# Designing a minibinder against a PadR-family regulator

A tyrosine projects from a helix of the target, a bacterial transcription regulator PadR N-terminal domain-containing protein. It shares the site with a second tyrosine, a proline and a positively charged loop.

Target sequence: MMADDHLEKELPLTETHFLVMLTMVQPNHGYNVMQEVEAMTQGRIVFGPGTLYGAINNLSKKGWIEMVEQDSFNRRKIYQTTPIGRKLLDLELDRMSRLIAASQNYLEKGE

Starting minibinder, 91 residues: SKPLTAAERAELRAGLMAIIREAIGQHTERESIPLRRILRVFEGDPAEEFSDEALADLGFPAIDVAKRLRNTRAVQRLRDLLERHLGPPSQ

The predicted pose of the binder on its target:
Amino acid sequence: MMADDHLEKELPLTETHFLVMLTMVQPNHGYNVMQEVEAMTQGRIVFGPGTLYGAINNLSKKGWIEMVEQDSFNRRKIYQTTPIGRKLLDLELDRMSRLIAASQNYLEKGE
Amino acid sequence: SKPLTAAERAELRAGLMAIIREAIGQHTERESIPLRRILRVFEGDPAEEFSDEALADLGFPAIDVAKRLRNTRAVQRLRDLLERHLGPPSQ
């Protein structure tokens, strides 16, 4: 149905989806994602469980992250951003970089 | 394994919080920091329902912390509660 060439139609990513996918580029689990996002944003963003696990479910259904292992000892699911999800992250970063560059021309207009 | 009902999820959440609170009270403030972090996630939005995965993903780290604190009672109670609701581990 959706070819890789059509991934730009999925942009922009929500901040939640972007951060979850970013923190799952390496294998990760939900509780650790909560801690990493809070730390990287210096407390500005604190995911609640409903938001986080809702996002995990949504992203998994889209094929942008996938479960790569379930820790049998701790019964926790470990997820990783898929190649499609990684391409979406790259496209979103490019989109944001272009907006940052464009806005600097406007905001740097001094007195 | 099969999905929990809303009542079973509420029971599991409340049970985990109760055991974690008791364990916190059995240790120094510094020792209990990791348990307090887990408890804060459970307490963050009282109206929010936790999925089975969220409850497991928060409950099992509590066992790991309790093990590091050598709190064998908390380990046993957490393990029993999680296994009763979520089933035994795969191995």
């Amino acid at each position: 149905m959706m070819a890789d060439d059509h991934l730009e139609k999925e942009l922009p990513l929500t901040e939640t989806h972007f951060l979850v996918m970013l923190t799952m580029v390496q294998p990760n689990h939900g509780y650790n994602v909560m801690q990493e996002v809070e730390a990287m944003t210096q407390g500005r963003i604190v995911f609640g469980p409903g938001t986080l696990y809702g996002a995990i479910n949504n992203l998994s259904k889209k094929g942008w992250i996938e479960m790569v292992e379930q820790d049998s000892f701790n019964r926790r699911k470990i997820y990783q951003t898929t190649p499609i999800g990684r391409k979406l992250l790259d496209l979103e970063l490019d989109r944001m970089s272009r907006l940052i560059a464009a806005s600097q021309n406007y905001l740097e207009k001094g007195e | 394994s099969k999905p929990l009902t809303a009542a079973e999820r509420a029971e599991l959440r409340a049970g985990l919080m109760a055991i974690i609170r008791e364990a916190i009270g059995q240790h120094t403030e510094r020792e209990s920091i990791p348990l307090r972090r887990i408890l804060r996630v459970f307490e963050g939005d009282p109206a929010e329902e936790f999925s089975d995965e969220a409850l497991a993903d928060l409950g099992f780290p509590a066992i790991d912390v309790a093990k590091r604190l050598r709190n064998t009672r908390a380990v046993q109670r957490l393990r029993d509660l999680l296994e009763r609701h979520l089933g035994p581990p795969s191995q």

That tyrosine is Tyr31, and the binder's Ile38, Asp57, Leu58 and Pro61 initially surround it. The target's charged loop carries Arg75, Arg76 and Lys77. All structures and outcomes here are computed predictions, untested by experiment. Each design is made from and compared with the current lead, the best design so far.

## Helix 3 and the loop before it

True or false: the Leu58Met design would outperform the starting binder.

Prediction: False, it ranks far worse. The binder's Leu58 rests against target Tyr31, whereas the methionine design cannot be placed reliably on the target. A flexible, unbranched chain may fit less well, but there are no dependable contacts to check this against.

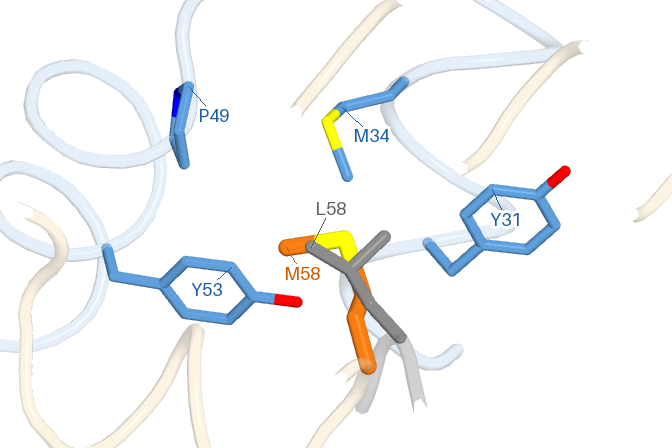
Leu58Met, with the old side chain in gray, the new one in orange, and target Tyr31, Met34, Pro49 and Tyr53 in blue. Throughout, dashed lines are the polar contacts of just the one model drawn; the text goes by what most predictions agree on, which may be fewer bonds.

Is the Phe60Glu design better than, worse than or the same as the current lead?

Prediction: Far better, and it becomes the current lead. Phenylalanine lies against target Asn74 and Arg75. Glutamate keeps those contacts, reaches Arg76, and forms both a salt bridge with Arg75 and a hydrogen bond to its backbone. A carboxylate probably complements this basic loop better than an aromatic ring does.

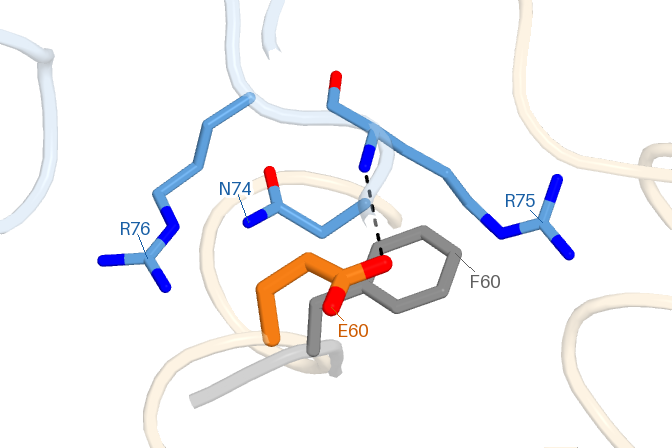
Phe60Glu beside target Asn74, Arg75 and Arg76.

Were the binder to carry Glu53Asp, how would it fare against the current lead?

Prediction: Likely on par, so Glu53 stays. Both acids touch target Tyr53 and Lys77. The shorter aspartate exchanges a hydrogen bond to target Tyr79 for a salt bridge with Lys77, plausibly an even trade.

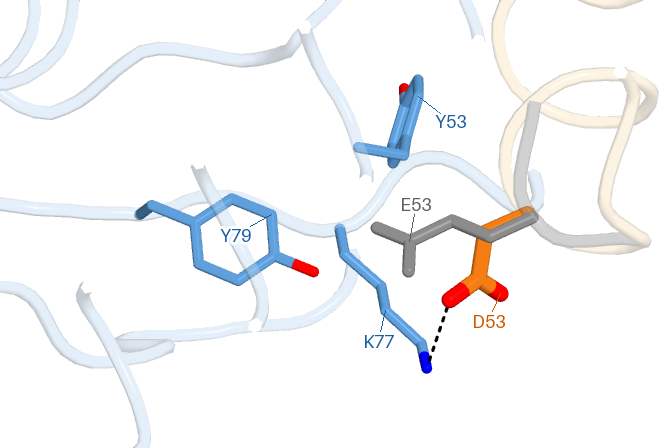
Glu53Asp with target Tyr53, Lys77 and Tyr79.

True or false: Pro61Ser would improve on the current lead.

Prediction: True, and it is carried forward with Phe60Glu. Serine keeps proline's contact with target Tyr31 and adds a hydrogen bond to target Arg76, while binder Val41 also comes to touch Tyr31. Serine may help by staying small while restoring the backbone NH that proline denies a helix.

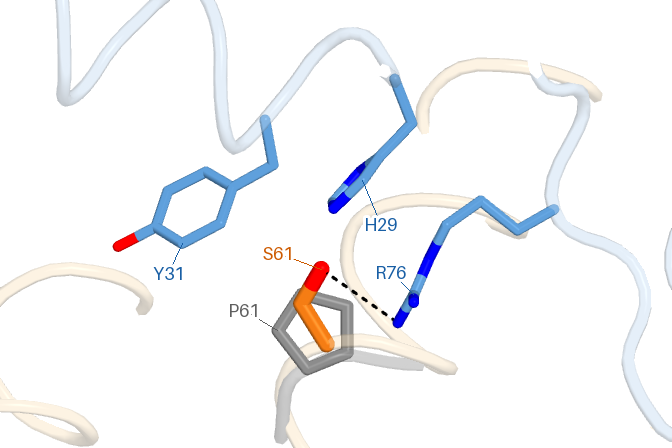
Pro61Ser near target His29, Tyr31 and Arg76.

Does Ser61Leu make the current lead better, worse or no different?

Prediction: Far worse. Leucine touches target Tyr31 and Arg76 but cannot supply serine's hydrogen bond, and binder Ile38 and Val41 lose contact with Tyr31. The added bulk seems to disturb the packing around that ring.

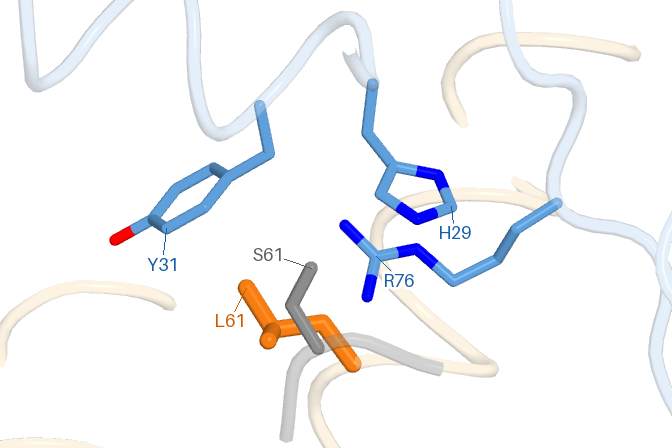
Ser61Leu near target His29, Tyr31 and Arg76.

How would a binder carrying Phe50Val/Asp57Leu fare relative to the current lead?

Prediction: Likely far worse, and it sits differently on the target. Binder Asp57 hydrogen-bonds to target His29, Tyr53 and the backbone of Gly30 and Tyr31, and pairs with Arg76. Leucine offers only nonpolar contact with target Tyr31, Pro49 and Tyr53. In the binder's loop, Phe50 leans on target Pro49, whereas valine merely grazes target Asn74 and Lys77. Losing the polar network is a plausible cause, though the two substitutions cannot be separated.

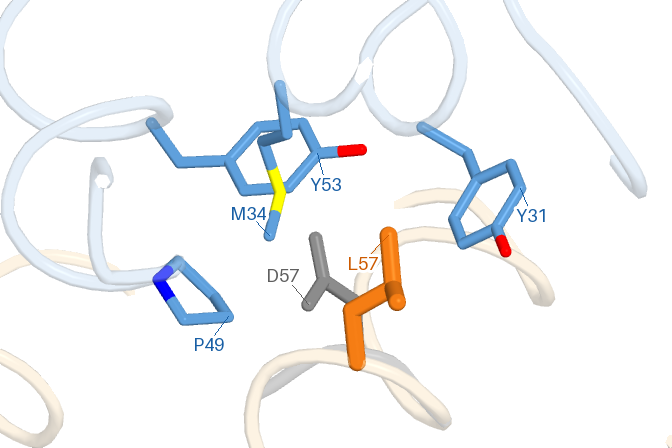
Asp57Leu, with the old binder laid onto the new pose, among target Tyr31, Met34, Pro49 and Tyr53.

## Helices 3 and 4

True or false: the Asp57Gln/Leu86Asp design would beat the current lead.

Prediction: False, it falls far behind. Glutamine gives up aspartate's polar network and hydrogen-bonds to the backbone of target Arg75 and Lys77 instead. On helix 4, Asp86 loses leucine's contact with target Arg75, and binder Arg79 ends up near that like charge. Either substitution could be responsible.

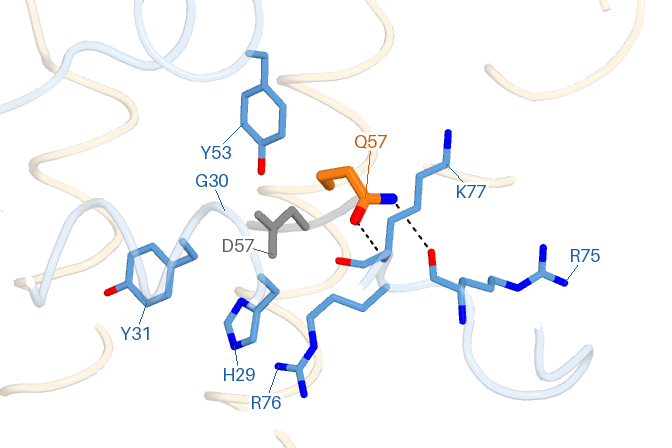
Asp57Gln with target His29, Gly30, Tyr31, Tyr53, Arg75, Arg76 and Lys77.

Is the Leu58Tyr design better than, worse than or level with the current lead?

Prediction: Worse. Tyrosine still meets target Tyr31 and also reaches target Pro49, but binder Val41 loses its contact with Tyr31. The larger ring may crowd a space that leucine fills comfortably.

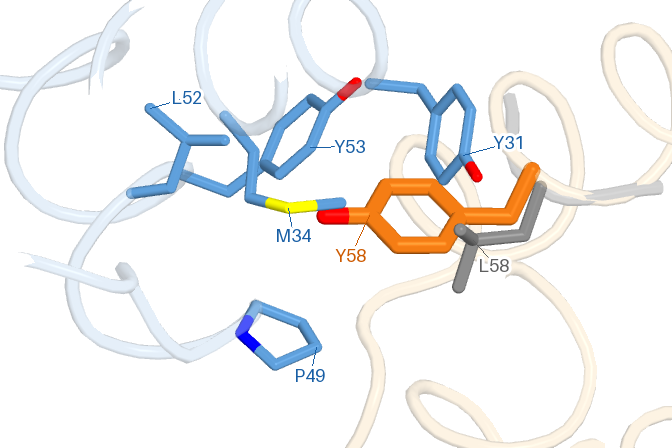
Leu58Tyr among target Tyr31, Met34, Pro49, Leu52 and Tyr53.

Were the binder to carry Glu53Trp, how would it compare with the current lead?

Prediction: Likely worse. Tryptophan spreads across target Tyr53, Ile56, Asn57, Lys77 and Tyr79, but glutamate's hydrogen bond to Tyr79 disappears. So do the bonds from binder Asp57 and Glu48 to the backbone of target Gly30 and Gly50, respectively. Broader contact apparently does not repay those losses.

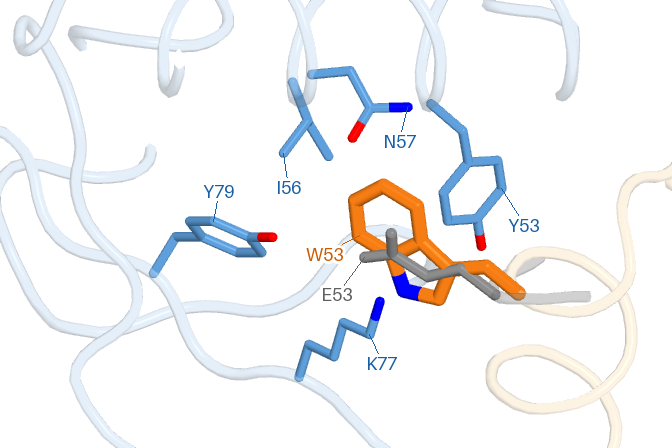
Glu53Trp against target Tyr53, Ile56, Asn57, Lys77 and Tyr79.

## The tail and helix 2

True or false: Pro89Asp would outperform the current lead.

Prediction: False, the two roughly tie, and proline stays. In the binder's tail, Pro89 lies along target Phe73, Asn74 and Arg75. Aspartate makes no lasting contact, and binder Gly87 loses its backbone hydrogen bond to Arg75. The tie suggests that these tail contacts contribute little.

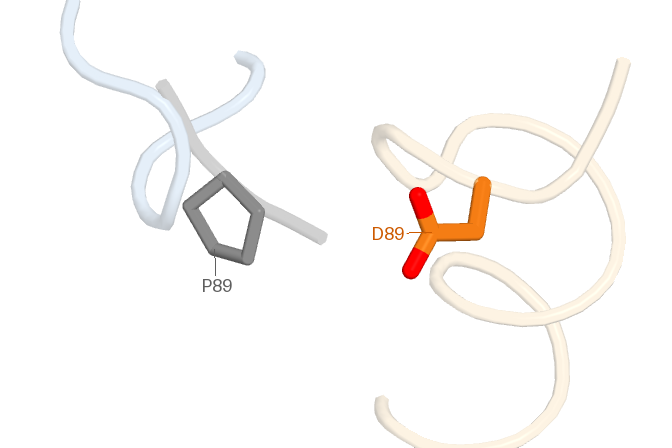
Pro89Asp, with the old binder laid onto the new pose and no target residue near enough to draw.

Does Ile33Ala/Pro88Asp leave the current lead better, worse or the same?

Prediction: About the same, and neither substitution is kept. Position 33 on helix 2 has no consistent target contact with either side chain, and tail position 88 only brushes target Arg75 before and after. Merely placing an acid near the basic loop appears insufficient.

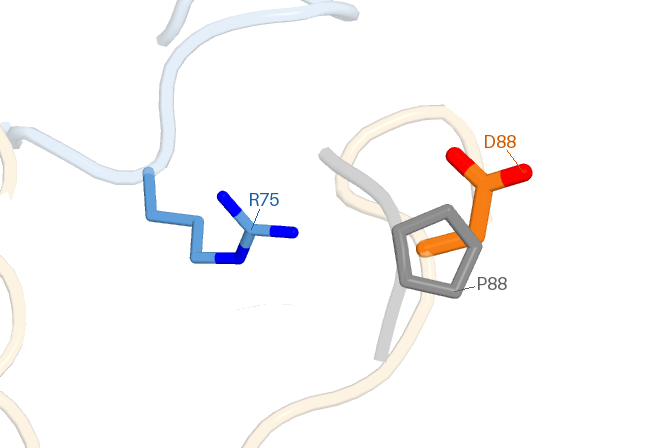
Pro88Asp near target Arg75.

## Across the target's tyrosines and proline

How would a binder with Glu53Leu/Leu58Val fare against the current lead?

Prediction: Likely worse. Leu53 stays against target Tyr53 and Lys77 but cannot hydrogen-bond to Tyr79, while the shorter Val58 still touches target Tyr31. Target Arg76 loses its salt bridge with binder Asp57 and its hydrogen bond to the backbone of binder Glu60. Helix 3 may be seated less well, through either substitution or both.

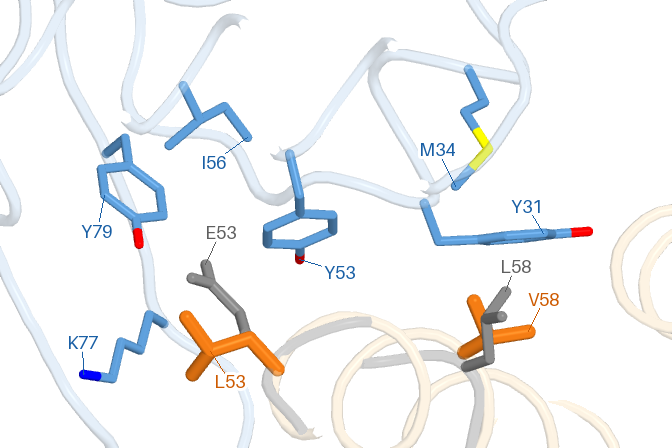
Glu53Leu/Leu58Val with target Tyr31, Met34, Tyr53, Ile56, Lys77 and Tyr79.

True or false: the Glu48Met design would surpass the current lead.

Prediction: False, it ranks about level, so Glu48 remains. This binder loop residue touches target Pro49 and hydrogen-bonds to the backbone of target Gly50, whereas methionine only skims both. That bond comes and goes among the earlier designs, which fits a minor role.

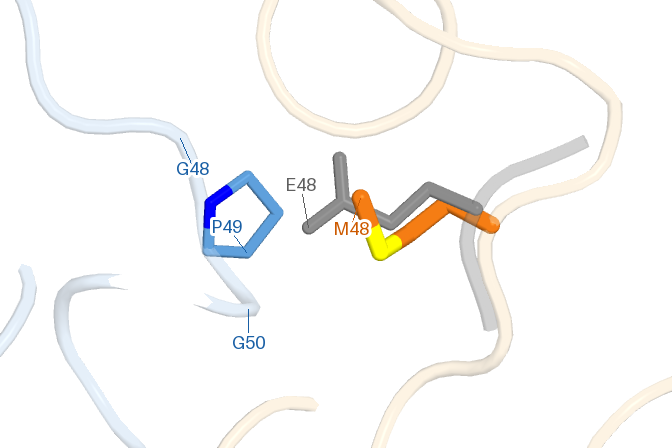
Glu48Met beside target Gly48, Pro49 and Gly50.

## Around target Arg75 and Tyr31

Is Leu58Glu/Glu83Asp better than, worse than or equal to the current lead?

Prediction: Far worse. In the current lead, Leu58 sits against target Tyr31, and Glu83 on helix 4 scarcely reaches target Arg75. The new design yields no trustworthy arrangement, so contacts cannot explain the result. Burying a charge in place of leucine is a reasonable suspect, though it is not tested alone.

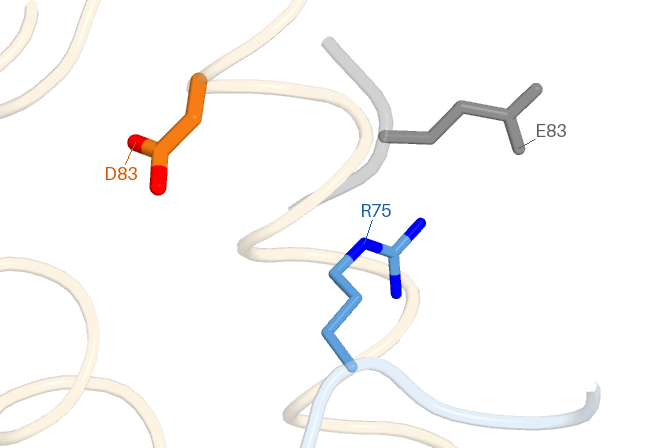
Glu83Asp near target Arg75, with the variant laid onto the earlier design's pose.

Were the binder to carry Asp45Ala/Glu83Asp, how would it fare relative to the current lead?

Prediction: Likely better, and both substitutions are carried forward. In the binder's loop, Ala45 settles against target Pro49, where aspartate has no stable contact. Asp83 turns a glancing contact with target Arg75 into a salt bridge, and binder Glu53 gains one with target Lys77. Either substitution may supply the benefit. Since Asp83 is tolerated here, Leu58Glu looks the likelier culprit in the previous design.

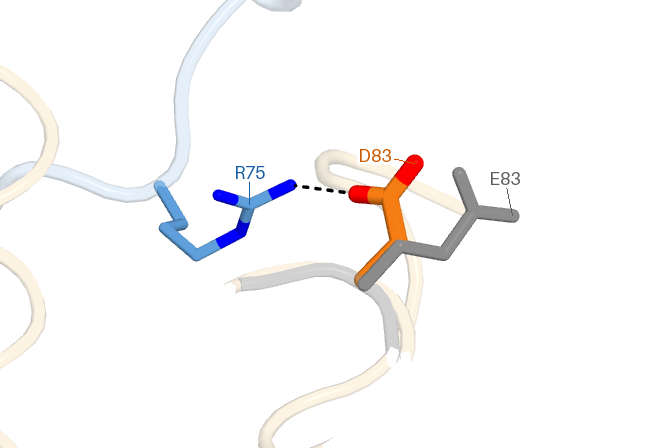
Glu83Asp beside target Arg75.

True or false: Ser61Tyr would outperform the current lead.

Prediction: False, it ranks far worse. Both side chains touch target Tyr31, but with tyrosine, binder Asp57 loses its packing against target Gly30, and binder Glu53 its salt bridge with target Lys77. Serine shows no hydrogen bond to target Arg76 in this lead, so bulk is the explanation that best fits both tyrosine and leucine here.

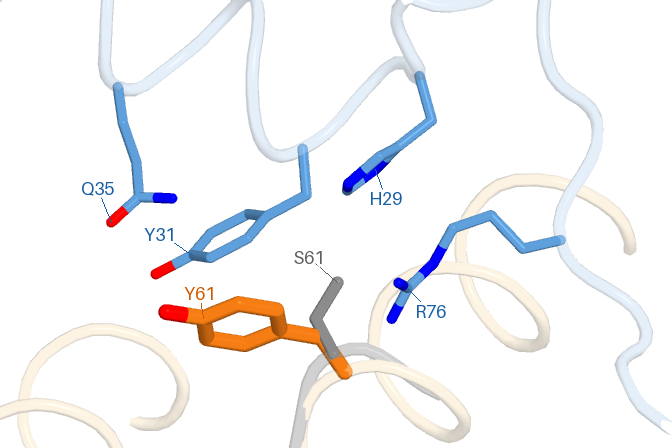
Ser61Tyr with target His29, Tyr31, Gln35 and Arg76.

## The whole interface

The best design overall carries Asp45Ala/Phe60Glu/Pro61Ser/Glu83Asp. It is predicted to bind far better than the starting binder, and its interface is modelled with confidence.

Final sequence: SKPLTAAERAELRAGLMAIIREAIGQHTERESIPLRRILRVFEGAPAEEFSDEALADLGESAIDVAKRLRNTRAVQRLRDLLDRHLGPPSQ

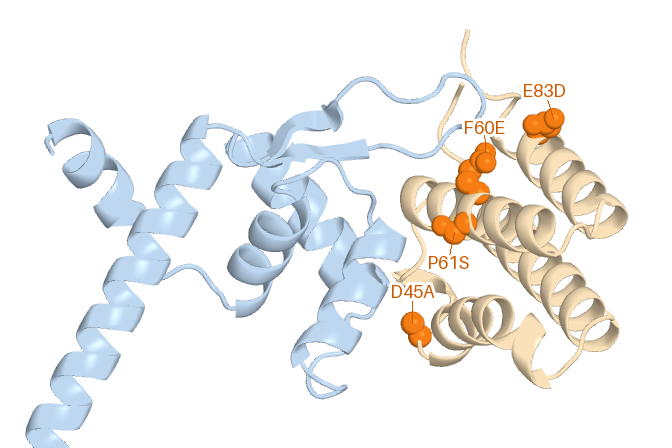
The final complex, with the target in pale blue, the binder in pale orange and the side chains that differ from the start as orange spheres.

The predictions favor a binder whose helix 3 carries the interface. At its center they favor Asp57, which bonds to target His29, Gly30, Tyr31, Tyr53 and Arg76, although it is only ever replaced alongside another substitution. Against target Tyr31 they favor leucine at binder position 58 and a small serine at 61, supported by Ile38 and Val41 from helix 2.

Facing the target's basic loop, they favor acids placed to form salt bridges: most clearly binder Glu60, along with glutamate or aspartate at 53. Binder Asp83, by target Arg75, is favored jointly with Ala45, which joins binder Phe50 against target Pro49. Binder positions 33, 48, 88 and 89 tolerate the substitutions tried.

The predictions argue against bulk at binder position 61, tryptophan at 53, and giving up Asp57 or Leu58, even when leucine's replacement is as similar as methionine.